Engineer: The target is a DUF192 domain-containing protein from Cyanobacteriota, possibly just one domain of it. The site spans strands, the loops around them and a helical stretch.

Target sequence: MKHSDDSPVEALRWYPAGQFTGLLLACLLLGCSPSISDASSSAGSSSTPAAPATSQSVTMEAKNAGQRLPLSAQMTVADQVIRLEVARTMEQQEIGLMYRTELAKDQGMVFQFDPPRRTAFWMKNTLIPLDMVFLLKGKVQAIASNVPPCKDDPCPTYGPKALVDQVIELRAGRAFELGLKQGDRIVLQKL

Starting 65-residue minibinder: MFYFALFGGEPSKMPSLEFAIGFIKQQDDEKNFKFDVSRLSEEDKEKLRKYAKERGLNLELIEEQ

The predicted pose of the binder on its target:
């Protein structure tokens, strides 16, 4: 008997990793400046007495610069549990993950929409790269992978032309690590 | 993060003119847009209307109650 199938392997070898890597490097040069939050800000507040009190004020302001929502949903993908903050209100969805400096591998945020709609997401004031997983009735419609931070307008928008009822944001690379792809089914459980 | 509603729901409040234009360009198969523009300046509302008119788009602008 003759061997076998040969077409998928050759198509995959056509796919050079270099192109993929190059895109990631380009993102680092844009908006990946650690000086985003910086330094170059406000001129008026450099008074002498600010030094010790300023440290405490900065800490309080950092806590108020975004939001922290309860981890009130979860999903299980590839035998891994991801706990999710749930953004339901317009205000929660507008803030999203803005100003976060980190996001745990086992955490994320789900944005919920009723009724389903076309959505556009952007990364304005988002300090870390994210994956965006767009869902309709539990089925993955699209994935935007390794979406870079955006500090300055204009910020690009992301979203499929398809209707969605949920969007899950994860740390960049997590959708790939979990093996998520278009057409997969994800079940969210309310906690 | 920011989202927009198109069809079947209340529109999100538009954060800026460039966001609205970006969304329109991204939705290149759509001619009908309904935006809440309560956060835009009058100048930006006018630019948005002009942008839509030049492209034959139907633009419905809503302001918060």
């Amino acid at each position: 008997m003759k061997h076998s199938d040969d077409s998928p392997v050759e198509a995959l070898r056509w796919y050079p990793a270099g192109q993929f890597t190059g895109l990631l490097l380009a993102c680092l040069l844009l908006g990946c400046s650690p000086s985003i939050s910086d330094a170059s800000s406000s001129a008026g507040s450099s008074s002498t007495p600010a030094a010790p009190a300023t440290s405490q004020s900065v800490t309080m302001e950092a806590k108020n610069a975004g939001q922290r929502l309860p981890l009130s949903a979860q999903m299980t993908v590839a035998d891994q549990v991801i706990r999710l903050e749930v953004a339901r209100t317009m205000e929660q969805q507008e803030i999203g993950l803005m100003y976060r400096t980190e996001l745990a591998k086992d955490q994320g945020m789900v944005f919920q929409f009723d009724p389903p709609r076309r959505t556009a997401f952007w990364m304005k004031n988002t300090l870390i790269p994210l994956d965006m997983v767009f869902l309709l009735k539990g089925k993955v419609q699209a994935i935007a992978s390794n979406v870079p931070p955006c500090k300055d307008d204009p910020c690009p928008t992301y979203g499929p032309k398809a209707l969605v009822d949920q969007v899950i944001e994860l740390r960049a690379g997590r959708a790939f690590e979990l093996g998520l792809k278009q057409g997969d089914r994800i079940v969210l459980q309310k906690l | 993060m920011f989202y927009f509603a198109l069809f079947g729901g209340e529109p999100s409040k538009m954060p800026s003119l460039e966001f609205a234009i970006g969304f329109i360009k991204q939705q290149d198969d759509e001619k009908n847009f309904k935006f809440d523009v309560s956060r835009l300046s009058e100048e930006d509302k006018e630019k948005l209307r002009k942008y839509a008119k030049e492209r034959g788009l139907n633009l419905e602008l809503i302001e918060e109650q």

Analyst: Every structure and outcome here is computed rather than measured. At the start, the binder's first strand pairs with target Ala120, its first helix lies over target Ala120, Trp122 and Thr157, and the following loop meets target Arg118 and Lys161. The best design so far is our reference.

Engineer: Is F2Y with E30M an upgrade over the start?

Analyst: Yes, a predicted upgrade, and it becomes the reference. Binder Phe2 only grazes the target, whereas Tyr2 hydrogen-bonds to target Gln93 and packs against it, Phe113 and Phe121. Binder Met30 rests on target Arg118, which Glu30 hardly reaches. Either substitution could be responsible.

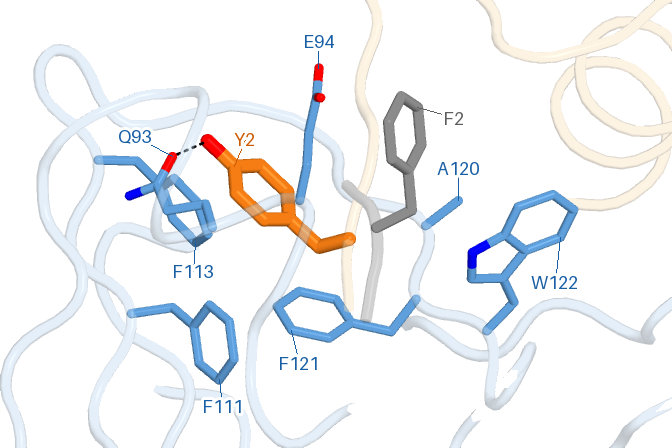
F2Y, with the old side chain gray, the new one orange and target residues blue, including Gln93, Phe113 and Phe121. Each close-up shows one of several predicted models, with close polar atoms joined by dashes; the text goes by what most predictions agree on, which may be fewer bonds.

Engineer: Should F4T go into affinity maturation?

Analyst: Yes, it boosts predicted binding and is carried forward. Binder Phe4 leans on target Arg117. Thr4 does too, adding a hydrogen bond to it and contact with target Thr119. A small hydroxyl side chain may suit this polar loop.

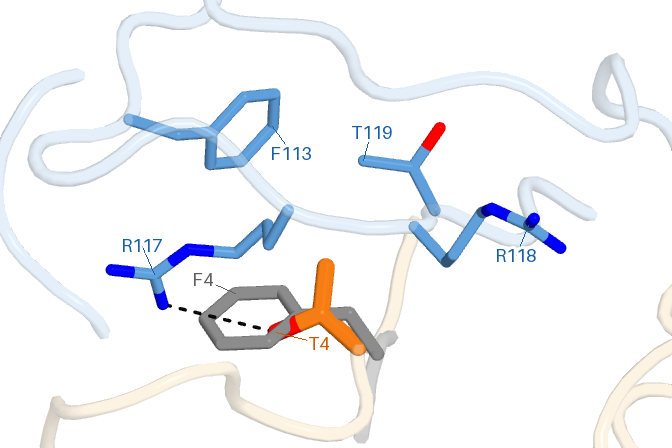
F4T beside target Arg117, Arg118 and Thr119.

Engineer: My colleague thinks the P11L, F23L mutant binds more poorly than the reference. Does it?

Analyst: Yes, far more poorly in the prediction. Binder Phe23 covers target Arg118, Thr119 and Ala120, while Leu23 keeps only Ala120. Binder position 11 just brushes target Met90 either way. Losing the broad ring is a plausible cause, though removing proline could also loosen the loop.

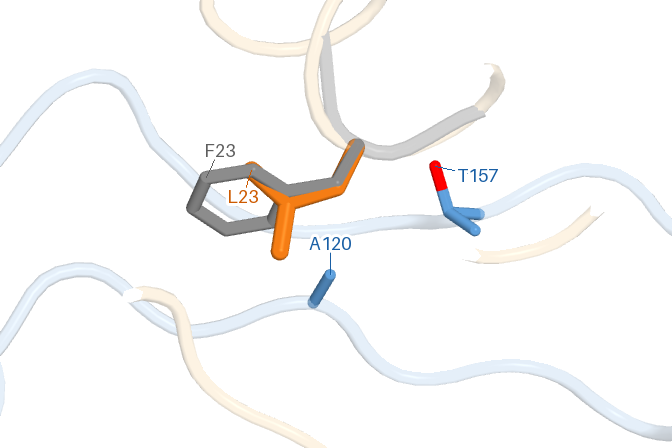
F23L near target Ala120 and Thr157, with the old binder overlaid on the new pose.

Engineer: Would you expect M1K, T4W and F7W together to loosen the binder's hold?

Analyst: Yes, the modelled hold loosens, and the pose shifts. Binder Met1 lies against target Glu94, Met98 and Trp122; Lys1 instead reaches target Phe111 and forms a salt bridge with Glu169. Binder Trp4 loses the hydrogen bond to target Arg117, and Trp7 gives up Phe7's contact with target Arg118 and Leu163. The blame can't be divided.

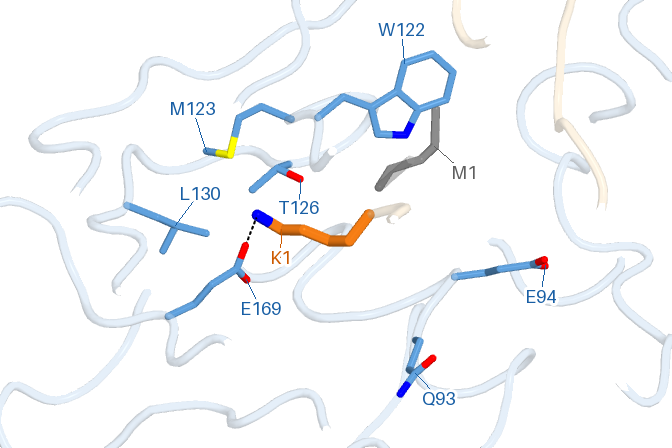
M1K among target Glu94, Trp122 and Glu169.

Engineer: What is your best estimate for Y2I, G9F and Q27D together?

Analyst: They greatly weaken predicted binding, leaving no reliable pose. In the reference, binder Tyr2 sits among target Phe111, Phe113 and Phe121, Gln27 hydrogen-bonds to target Arg118, and Gly9 skims target Pro115. Losing the aromatic fit may matter, but that substitution isn't isolated.

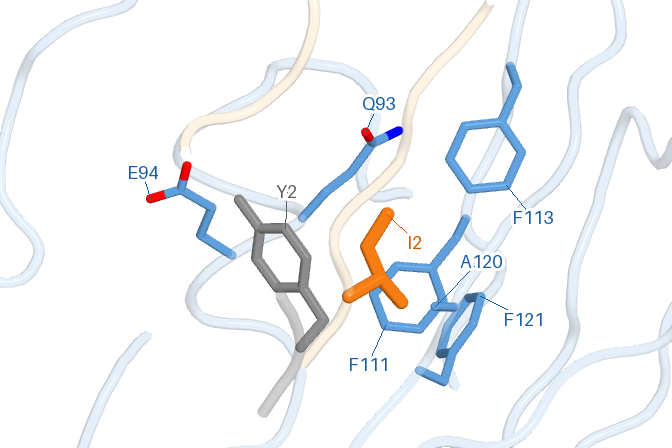
Y2I with target Gln93, Phe111, Phe113 and Phe121.

Engineer: Can S12T be regarded as beneficial?

Analyst: No, it is predicted to be highly detrimental. Binder Ser12 grazes target Met90, and Thr12 makes no lasting contact. The pose shifts, and binder Phe23 leaves target Thr119. So little direct contact doesn't explain the size of the drop; perhaps a branched side chain distorts the loop.

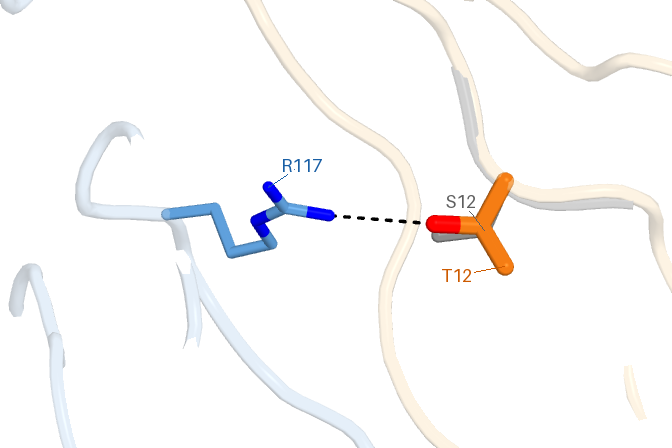
S12T with target Arg117, the old binder overlaid on the new pose.

Engineer: Is P15F an upgrade over the reference?

Analyst: No, it's a large predicted downgrade. Binder Pro15 rests on target Trp122, and the mutant cannot be placed with confidence. Proline may both shape the loop and offer a compact surface to the tryptophan ring.

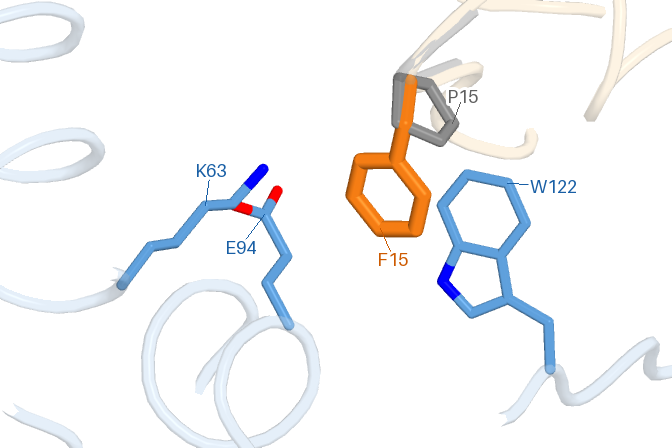
P15F overlaid on the earlier pose, with target Glu94 and Trp122.

Engineer: Should F19S with M30E go into affinity maturation?

Analyst: No, the pair severely undermines predicted binding, and no dependable pose emerges. In the reference, binder Phe19 spans target Ala120, Trp122 and Thr157, and Met30 lies along target Arg118. Both substitutions remove nonpolar surface, which probably contributes.

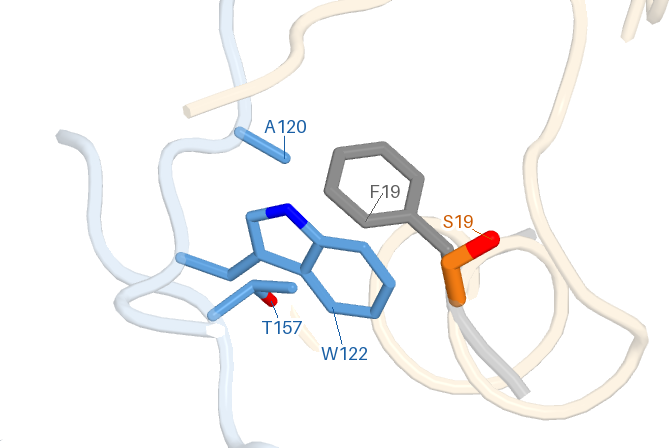
F19S facing target Ala120, Trp122 and Thr157.

Engineer: My colleague expects the Q27H mutant to bind more poorly. Do you agree?

Analyst: No, it is predicted to bind more strongly and becomes the reference. Like Gln27, binder His27 packs against target Arg118 and hydrogen-bonds to it, but its bond to the target backbone moves from Pro160 to Thr119. A flat, polar ring may fit better beside the arginine.

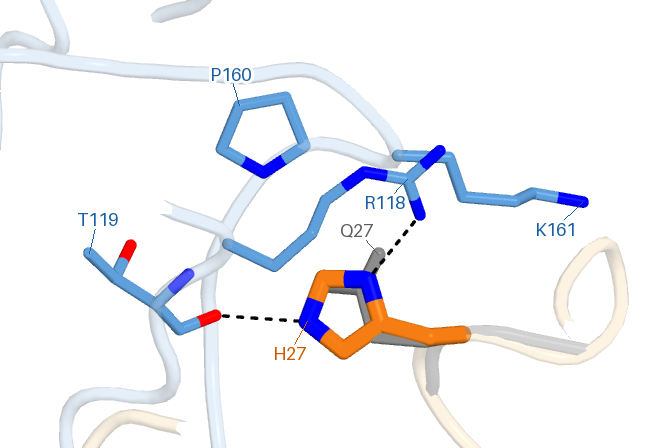
Q27H with target Arg118, Thr119 and Pro160, the old binder overlaid on the new pose.

Engineer: Would D29T loosen the hold?

Analyst: Yes, the computed hold loosens. Binder Asp29 forms a salt bridge with target Arg118 and touches Lys161, while Thr29 holds neither. Binder His27 also loses its hydrogen bond to that arginine. This basic patch appears to favor a negative charge.

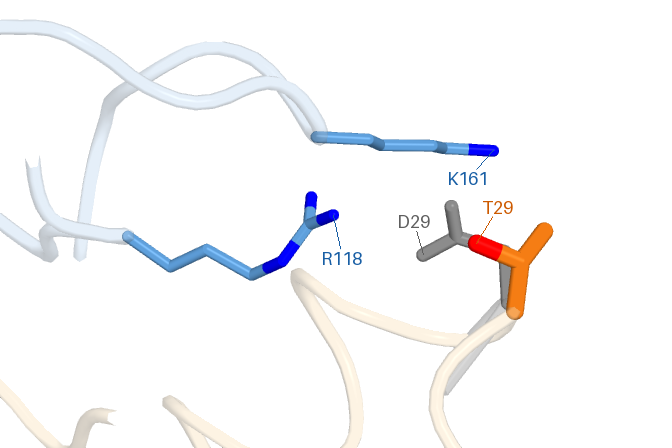
D29T beside target Arg118 and Lys161.

Engineer: Do E10D, S16Y and Q26Y together strengthen, weaken or preserve binding?

Analyst: They weaken it sharply, by this prediction, and the pose becomes uncertain. Binder Glu10 and Ser16 are peripheral, but Gln26 hydrogen-bonds to target Thr157 and the backbone of Thr119, Tyr158 and Gly159. A bulky tyrosine may disrupt that network, although the other substitutions could contribute.

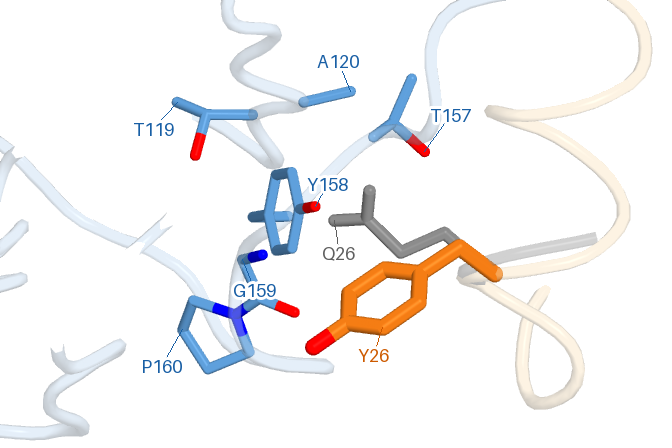
Q26Y overlaid on the earlier pose, with target Thr119, Thr157, Tyr158 and Gly159.

Engineer: Is combining Y3K, T4N and P15M beneficial for engaging the target?

Analyst: No, it is modelled as detrimental. Binder Tyr3 hydrogen-bonds to and lies against target Glu94, and Thr4 touches target Arg117; neither replacement keeps a stable contact. Binder Met15 still meets target Trp122, so the visible losses point to positions 3 and 4, without proving it.

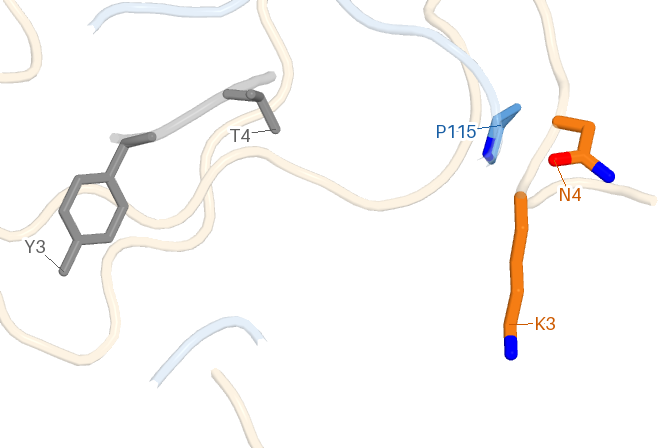
Y3K and T4N with target Pro115, the old binder overlaid on the new pose.

Engineer: Is the G22A, Y51Q, E63D mutant an upgrade?

Analyst: Yes, a predicted upgrade, and all three substitutions join the reference. The contacts don't explain it: binder position 22 only brushes target Thr157 before and after, and positions 51 and 63 have no persistent target contact. Alanine might steady the first helix, but that is conjecture.

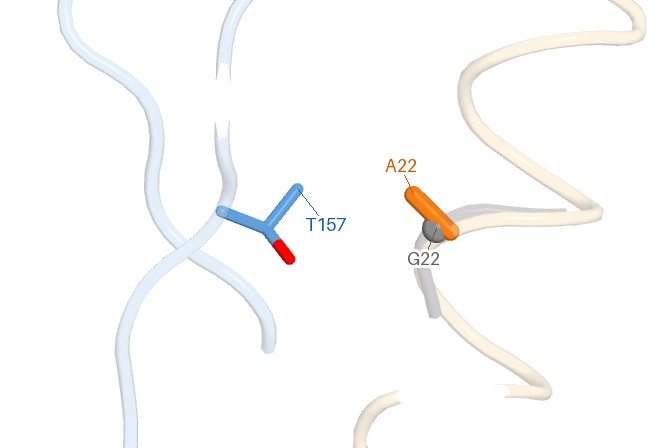
G22A near target Thr157.

Engineer: Should Q26K go into affinity maturation?

Analyst: It's optional; predicted binding is about the same, so the reference keeps Gln26. Binder Lys26 gives up bonds to the backbone of target Thr119 and Gly159, but bonds to that of Thr157 and lies along Ala120, Thr157 and Tyr158. Binder Met1 also moves from target Met98 and Trp122 to Phe111 and Phe121. The exchanges seem to balance.

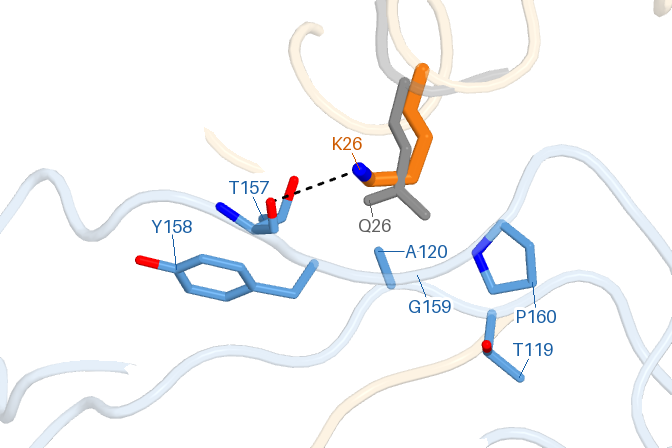
Q26K among target Ala120, Thr157, Tyr158 and Gly159.

Engineer: My colleague suspects F19S with R39S binds more poorly. Is that so?

Analyst: Yes, that is the prediction. Binder Ser19 scarcely reaches target Trp122, where Phe19 covers it along with Ala120 and Thr157. Binder Ser39 loses Arg39's salt bridge to target Glu94, and Met1 leaves target Trp122. Both lost packing and lost charge pairing could count.

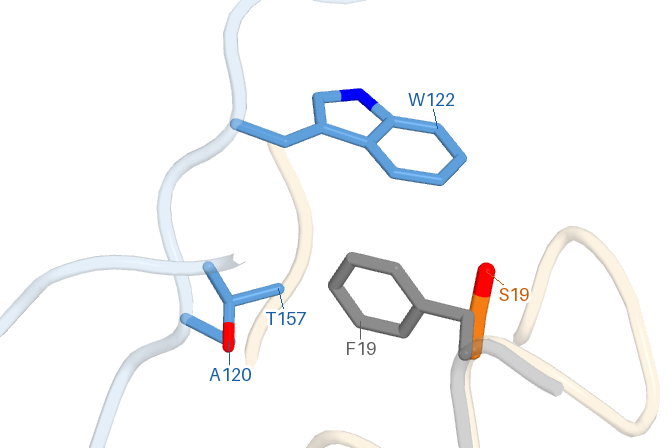
F19S with target Ala120, Trp122 and Thr157.

Engineer: Would you expect D29Y to loosen the hold?

Analyst: Yes, the predicted hold loosens. Binder Tyr29 lies against target Arg118 and Lys161, hydrogen-bonding to the former and to the latter's backbone, but Asp29's salt bridge is gone. Binder Met1, Tyr2 and Leu6 lose some packing too. As with threonine, a neutral side chain seems unable to replace the charge.

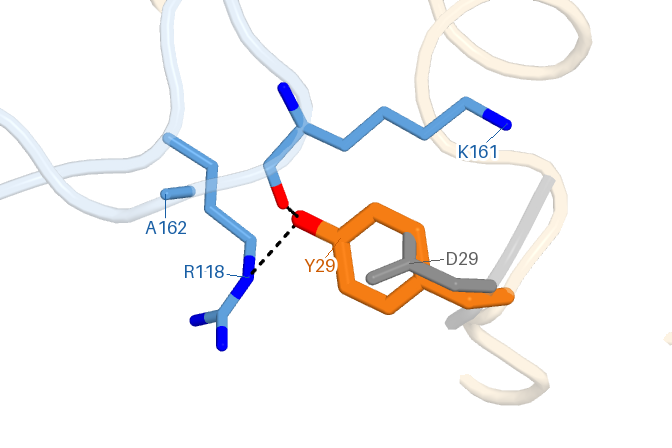
D29Y beside target Arg118, Lys161 and Ala162.

Engineer: Which design is best overall?

Analyst: The one carrying F2Y, F4T, G22A, Q27H, E30M, Y51Q and E63D. It is predicted to bind far better than the start, with a confidently modelled interface.

Final sequence: MYYTALFGGEPSKMPSLEFAIAFIKQHDDMKNFKFDVSRLSEEDKEKLRKQAKERGLNLELIDEQ

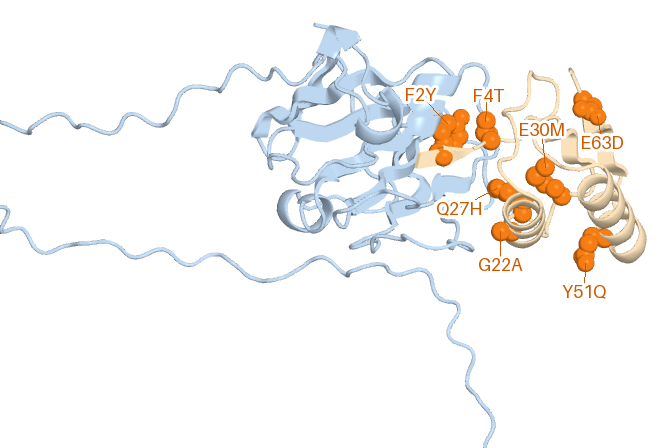
The final complex, with the target pale blue, the binder pale orange and side chains that differ from the start as orange spheres.

Engineer: So what does this target want from a binder?

Analyst: The predictions favor a binder strand that pairs with the target backbone, with Met1 and Tyr3 against target Glu94 and Trp122, Tyr2 among the target's phenylalanines, and a small, polar Thr4 just beyond. They favor binder Pro15 on target Trp122, and aromatic Phe19 and Phe23 over target Ala120. Binder position 26 accepts a long, flexible hydrogen-bond donor, glutamine or lysine.

Around target Arg118 and Lys161, they favor binder His27 and a negative Asp29, accompanied by Asp28 and Met30, while binder Arg39 pairs with target Glu94. The evidence is cleanest at binder positions 4, 12, 15, 26, 27 and 29, each changed alone. The predictions argue against neutralizing Asp29, stripping aromatic rings from the interface, or disturbing the binder loop around Ser12 and Pro15, where even an added methyl group can be costly.